Interviewer: The target is a response regulatory domain-containing protein from the Rhizobium/Agrobacterium group.

Target sequence: MDIDVQKDRTIVAIAADDAMLRSLAFALGVEGFHVLGCASWRAARPLIAGSVCVIVDVDICRKDADARRSLEDSANRIIVLTDGMPSPEAARNHRLVAKPLEGSDILAEVDRFRRALGTNT

Starting nanobody, numbered sequentially along the chain: EVQLVESGGGVVQPGGSLRLSCVASRIDYSIGSAAWYRQTPGNQRDWLATITFGGSTNYADSVKGRFTVSRDNAKNTVYLQMNSLRPEDTALYYCRDYLYDYWGQGTLVTVSS

This is the structural model for those sequences.
């Protein structure tokens, strides 16, 4: 499996909406993250292991059964961007951030995963 | 269907330079975040460099300081400038677009005296 970039600074972002991918890349790029934008779960899947976390638009999860299965595995380190109020019960193995995005909300969840990696590296 | 097309490979002496280019086969497709890989005959593809569509770059230690990835969005083209080439850089070089996980067919670089 490819390890493309420095793991503790790499984020995989998955959305069909190019404007959303660009917004995430710029917002997180200001904080020093290297955001790899993907339009589908299939394109993103080989990149997950080399990333600090995955940010996925809920629309991808609605359309892709592999994405939905992957939400149940906390090893995948997934943040789902939701259209409405998050349900705490739905977030057992992944994190939720509601749209429209505020930069501090997404950064807080990214930093949670980076700290979990032991990121004094 | 989109294909990436690499060009610019060839034969060069040690210490020489080459610039590789990567374009999409369809004019209506804009390359997203992209990367360069290489493959030698013993055979996994090795990651070399990544450029985000915002222009941020990262490099494998083996090529840092010698290779530069860049992009020209007006031409929808991604480049790899390879300097101070060594015989161990001999490989088939691939461009990859992360947006839909498209790859090219590769361009051969041979570094020999």

Designer: All structures and binding outcomes here are computed predictions, with nothing measured at the bench.

Interviewer: The first round is L99→F, in the binder's CDR3. How does it fare?

Designer: It ranks worse than the starting design, our reference. L99 rests against the target's C38 and A39, and its backbone hydrogen-bonds to that of A39. With phenylalanine, the complex cannot be placed reliably. A rigid ring may fit poorly beside this loop.

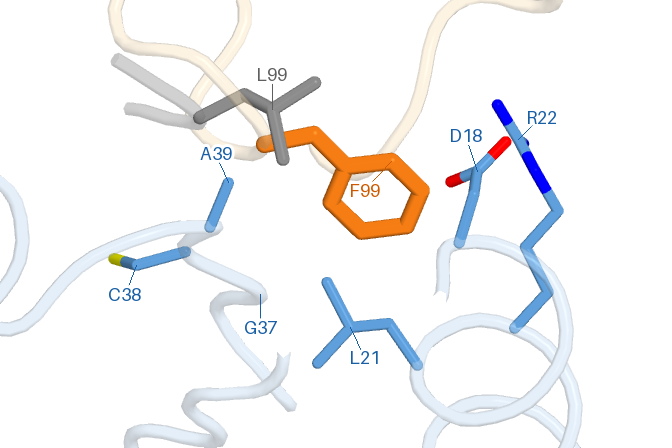
L99→F near target D18, L21, C38 and A39, with the old side chain gray, the new one orange and target residues blue. Throughout, dashed lines are the polar contacts of just the one model drawn; the text goes by what most predictions agree on, which may be fewer bonds.

Interviewer: What about T52→D, in CDR2?

Designer: That ranks better and becomes the reference. Threonine lies against the target's H34, whereas aspartate hydrogen-bonds to the backbone of V35. The binder's S33 also gains a bond to the target's G37 backbone, while its T50 leaves H34. Polar groups meeting the edge of this target strand probably account for the gain.

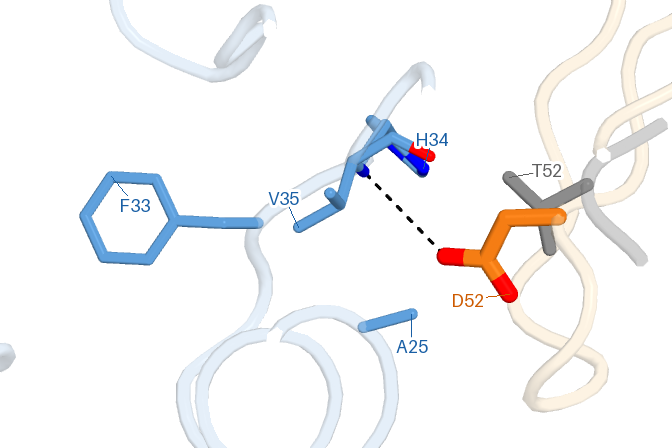
T52→D beside target F33, H34 and V35.

Interviewer: And G54→I + Y98→I, in CDR2 and CDR3?

Designer: The pair ranks worse and is dropped. G54 only grazes the target's A25, while Y98 lies against its L36 and L47. No dependable binding arrangement emerges afterwards. Crowding at 54 or losing the ring at 98 could each be responsible.

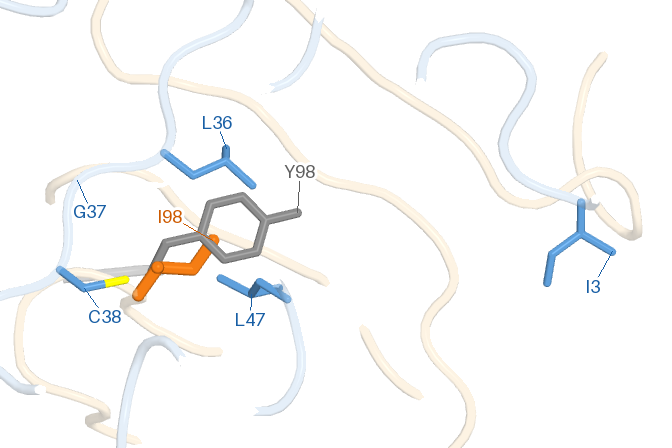
Y98→I near target L36, G37 and L47.

Interviewer: What does Y100→W do in CDR3?

Designer: It ranks far worse. Y100 sits against A39 in a target loop, and with tryptophan the prediction finds no trustworthy complex. Both residues are aromatic, so the larger ring system or the missing hydroxyl may be the trouble.

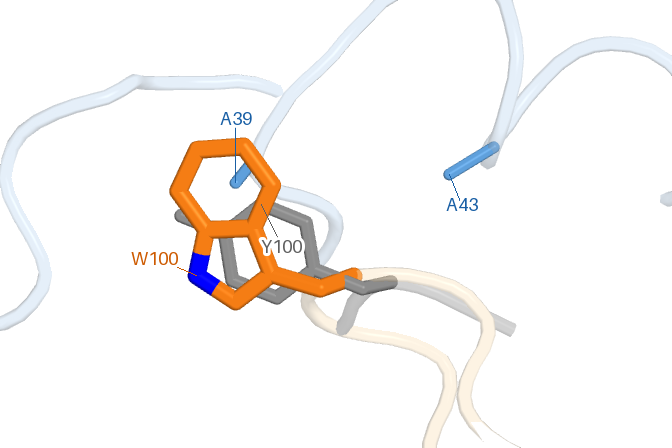
Y100→W beside target A39 and A43.

Interviewer: How about Y98→L alone?

Designer: Far worse than the reference. Leucine is hydrophobic, like the target's L36 and L47 that the tyrosine covers, yet the binder's placement becomes uncertain. I infer that this patch needs the reach or flat face of the ring.

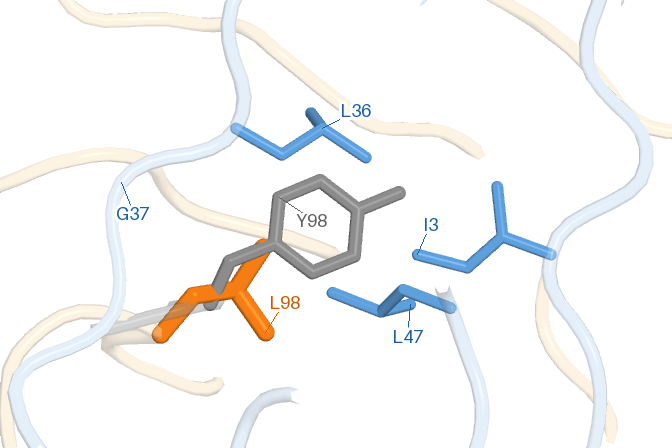
Y98→L near target L36 and L47.

Interviewer: Where does N58→D, in CDR2, land?

Designer: About level, so the reference keeps N58. Asparagine leans on the target's H34, while aspartate just brushes its V5 and R9, and the binder's S33 loses its bond to G37. The new negative charge forms no salt bridge with R9 and brings no evident benefit.

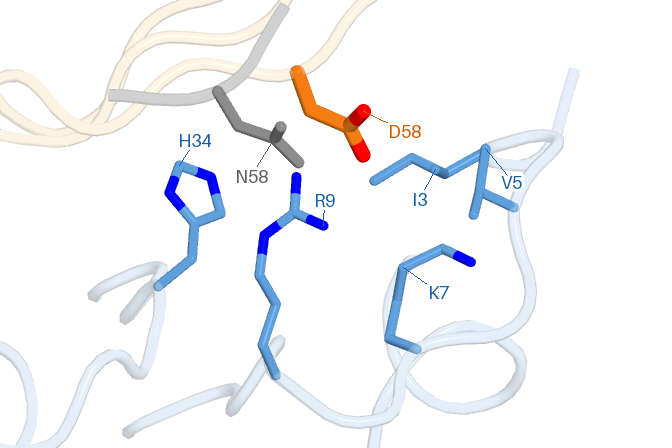
N58→D near target V5, R9 and H34.

Interviewer: What happens with S33→F, in CDR1?

Designer: The design ranks worse. S33 hydrogen-bonds to the backbone of the target's V35 and G37 and touches L36 between them. Phenylalanine leaves the docking unresolved, plausibly because it puts a bulky ring where a small hydroxyl meets the strand.

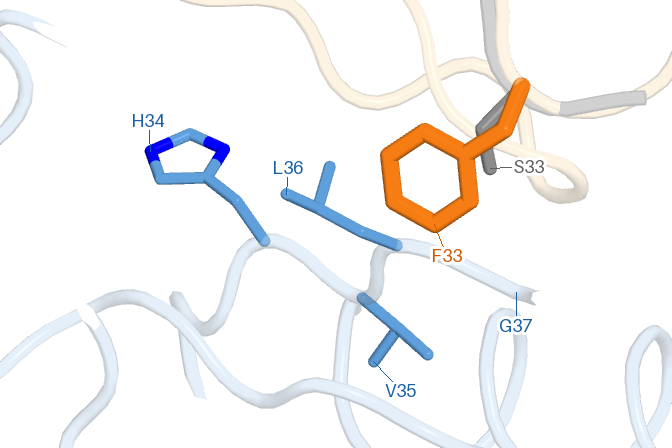
S33→F laid onto the earlier design's pose, beside target V35, L36 and G37.

Interviewer: And L99→R?

Designer: This one ranks better and is carried forward. Leucine touches the target's C38 and A39. Arginine keeps the contact and backbone bond with A39, adds a backbone bond to G37, and reaches L21 and D18, forming a salt bridge with the latter. A flexible chain with a positive tip seems to suit an acidic helix residue that neither leucine nor phenylalanine could pair with.

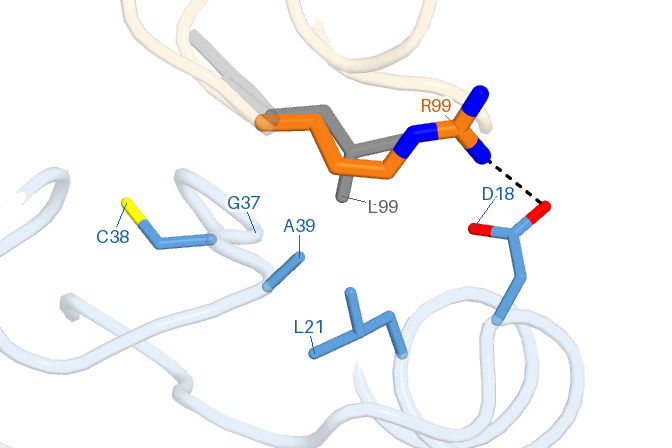
L99→R among target D18, L21, G37 and A39.

Interviewer: What comes of T57→N + R96→F, in CDR2 and CDR3?

Designer: Together they rank far worse. In the reference, T57 has a backbone hydrogen bond with the target's H34, and R96 forms a salt bridge with its D2. The variant has no credible docked position. Losing the charge pair is a plausible cause, but neither substitution is tested alone.

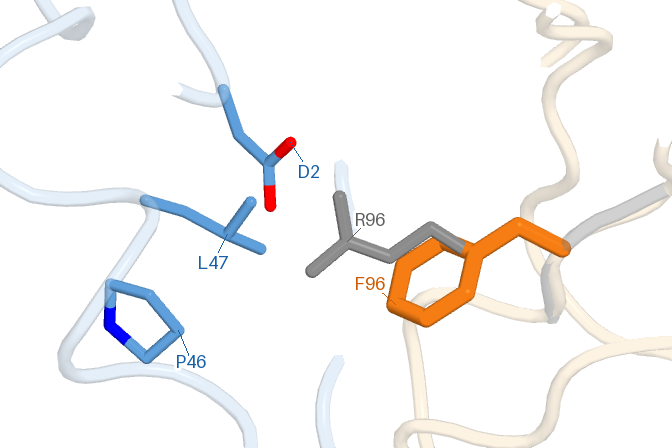
R96→F laid onto the earlier design's pose, near target D2, P46 and L47.

Interviewer: How does S33→I + D52→E compare?

Designer: It also ranks far worse. Both original residues hydrogen-bond to the target's V35 backbone, and S33 also bonds to G37. Isoleucine has no hydroxyl and glutamate carries its charge farther out, so either could upset that arrangement. The modelled complex is too uncertain to say which.

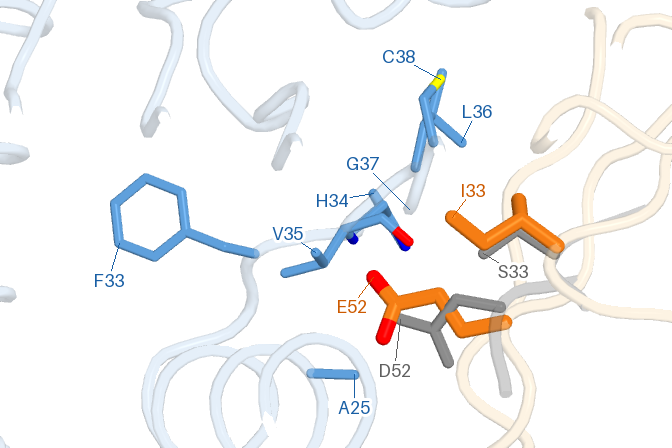
S33→I + D52→E laid onto the earlier design's pose, along target H34, V35, L36 and G37.

Interviewer: Suppose the substitution is just S33→N?

Designer: The ranking is far worse, with no reliable placement. Asparagine can form hydrogen bonds, yet it does not stand in for serine at the target's V35 and G37. Every replacement tried here is larger than serine, which suggests that space is limited.

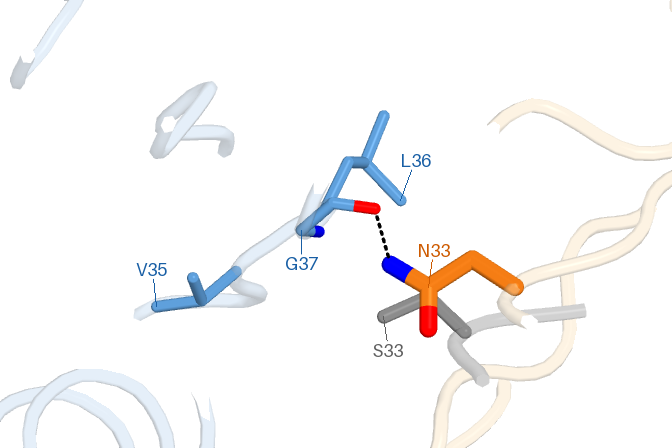
S33→N beside target V35, L36 and G37.

Interviewer: What about Y98→R?

Designer: That ranks far worse, and Y98 stays. Arginine is long, but it would bring a charge to the target's hydrophobic L36 and L47, and the binder finds no settled position. Taken with the leucine result, this points to a preference for the aromatic ring.

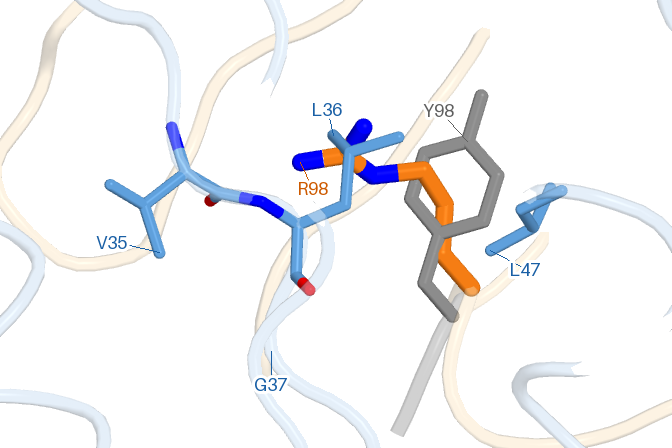
Y98→R laid onto the earlier design's pose, near target L36 and L47.

Interviewer: How does N58→I turn out?

Designer: It ranks better, giving a new reference. Isoleucine touches the same target residues that asparagine does by now, Q6 and H34, while the binder's framework W47 shifts a contact from the target's D4 to I3. A nonpolar side chain may nestle against these neighbours better than asparagine or aspartate, though the contacts change little.

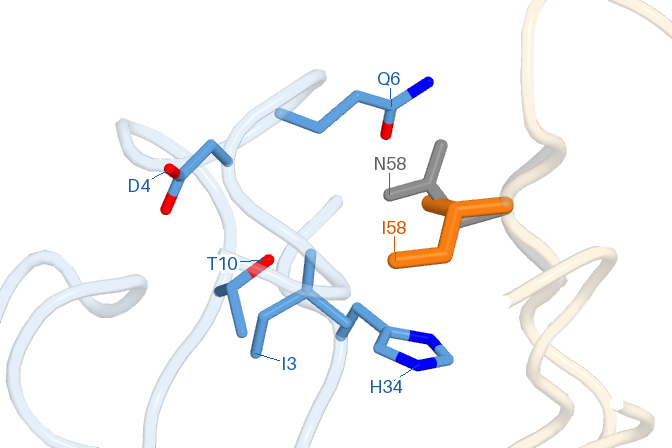
N58→I near target I3, Q6 and H34.

Interviewer: And A34→G + T57→P, in the binder's CDR1 and CDR2?

Designer: The combination ranks better, and both are kept. Binder position 34 has no lasting target contact either way, and proline, like threonine, only skims the target's H34. The changes come elsewhere. The binder's D52 switches its hydrogen bond from the V35 backbone to H34, its F53 gains the target's L21 and A25, and its S33 loses the V35 bond and L36 contact. Glycine loosens a backbone and proline stiffens one, so the loops may settle differently, but neither can be credited alone.

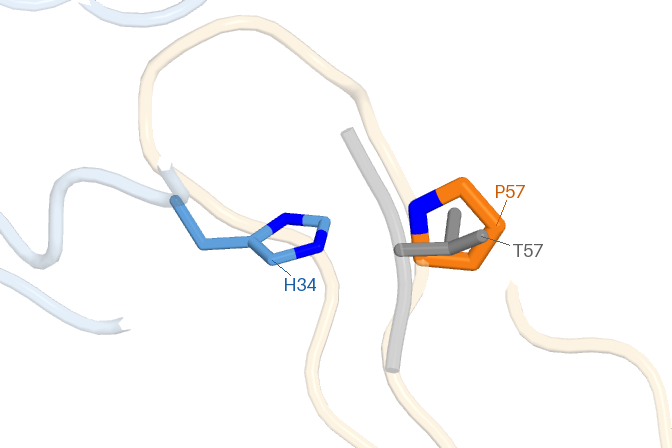
T57→P near target H34.

Interviewer: What is the result of D52→L + P57→K?

Designer: It ranks worse, so neither stays. Leucine still touches the target's H34 but cannot hydrogen-bond to it as aspartate does, and lysine loses proline's faint contact there. The binder's Y37 gains a bond to the target's D2, but S33 loses its bond to G37, and F53 loses both its G37 contact and its backbone bond with V35. The grip on the strand appears to loosen, through either substitution or both.

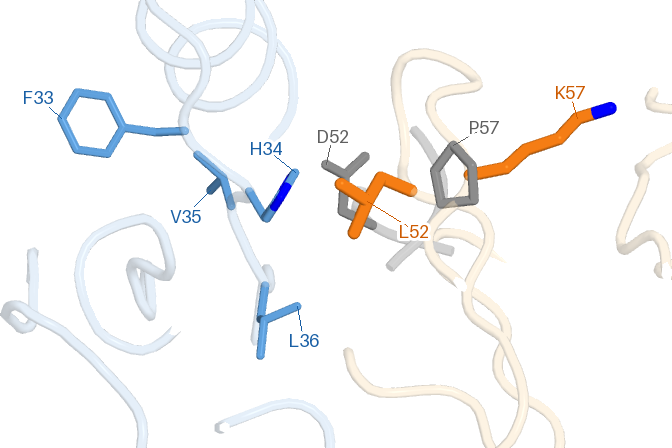
D52→L + P57→K near target H34 and V35.

Interviewer: How about G32→F, in CDR1?

Designer: It ranks better and becomes the reference. Neither residue makes sustained contact with the target. The binder's I31 gains the target's R22 and R99 regains L21, while S33 and F53 lose their links to G37. Replacing a flexible glycine may reshape CDR1, but the contacts do not clearly explain the gain.

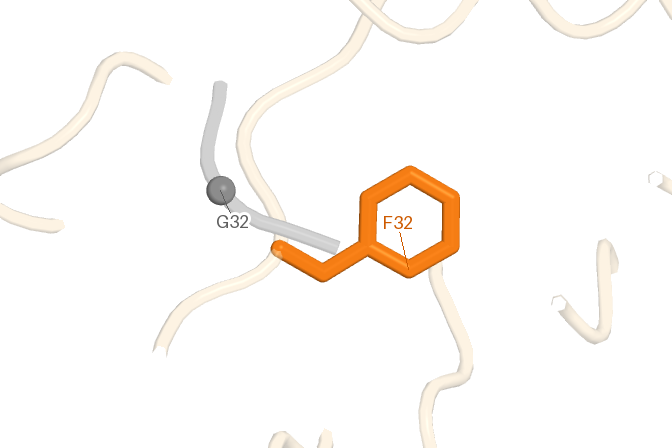
G32→F, with no target residue close enough to be drawn.

Interviewer: Which design comes out best overall?

Designer: The one carrying G32→F + A34→G + T52→D + T57→P + N58→I + L99→R. It ranks far better than the start, and its interface is predicted with confidence.

Final sequence: EVQLVESGGGVVQPGGSLRLSCVASRIDYSIFSGAWYRQTPGNQRDWLATIDFGGSPIYADSVKGRFTVSRDNAKNTVYLQMNSLRPEDTALYYCRDYRYDYWGQGTLVTVSS

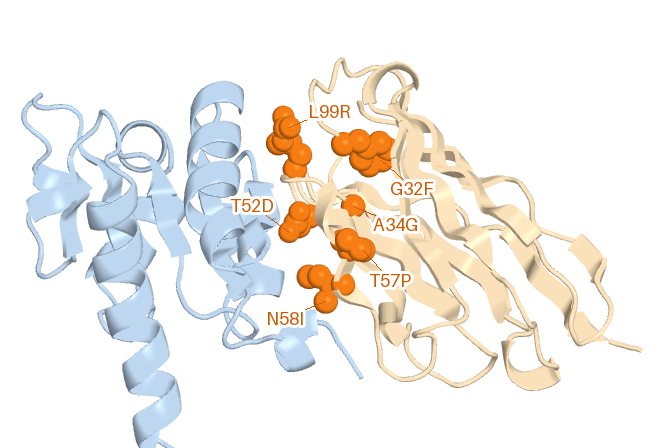
The whole final complex, with the target pale blue, the binder pale orange and side chains that differ from the start as orange spheres.

Interviewer: So what does this target want from a binder?

Designer: The predictions favor a binder that follows the target's strand and loop from H34 to A39 and reaches the neighbouring helices. In CDR3, that means tyrosine at 98 over the target's L36 and L47, arginine at 99 pairing with D18 and backbone-bonded to A39, and tyrosine at 100 against A39.

In CDR2, they favor aspartate at 52 to hydrogen-bond with the target's H34, and nonpolar isoleucine at 58 against Q6 and H34. The binder's F53, never varied, covers L21, R22 and A25 and shares a backbone bond with V35. At the edges, the binder's S30 and I31 meet D18 and R22, and its W47 lies against the target's N-terminal residues. Phenylalanine at 32, and glycine at 34 together with proline at 57, seem to help indirectly.

The predictions argue against leucine or arginine at binder position 98, phenylalanine at 99 and tryptophan at 100. They also disfavor enlarging S33, although its bonds to the strand are gone in the final model. Giving up the charge of R96 or D52 looks risky, but that evidence comes only from paired substitutions.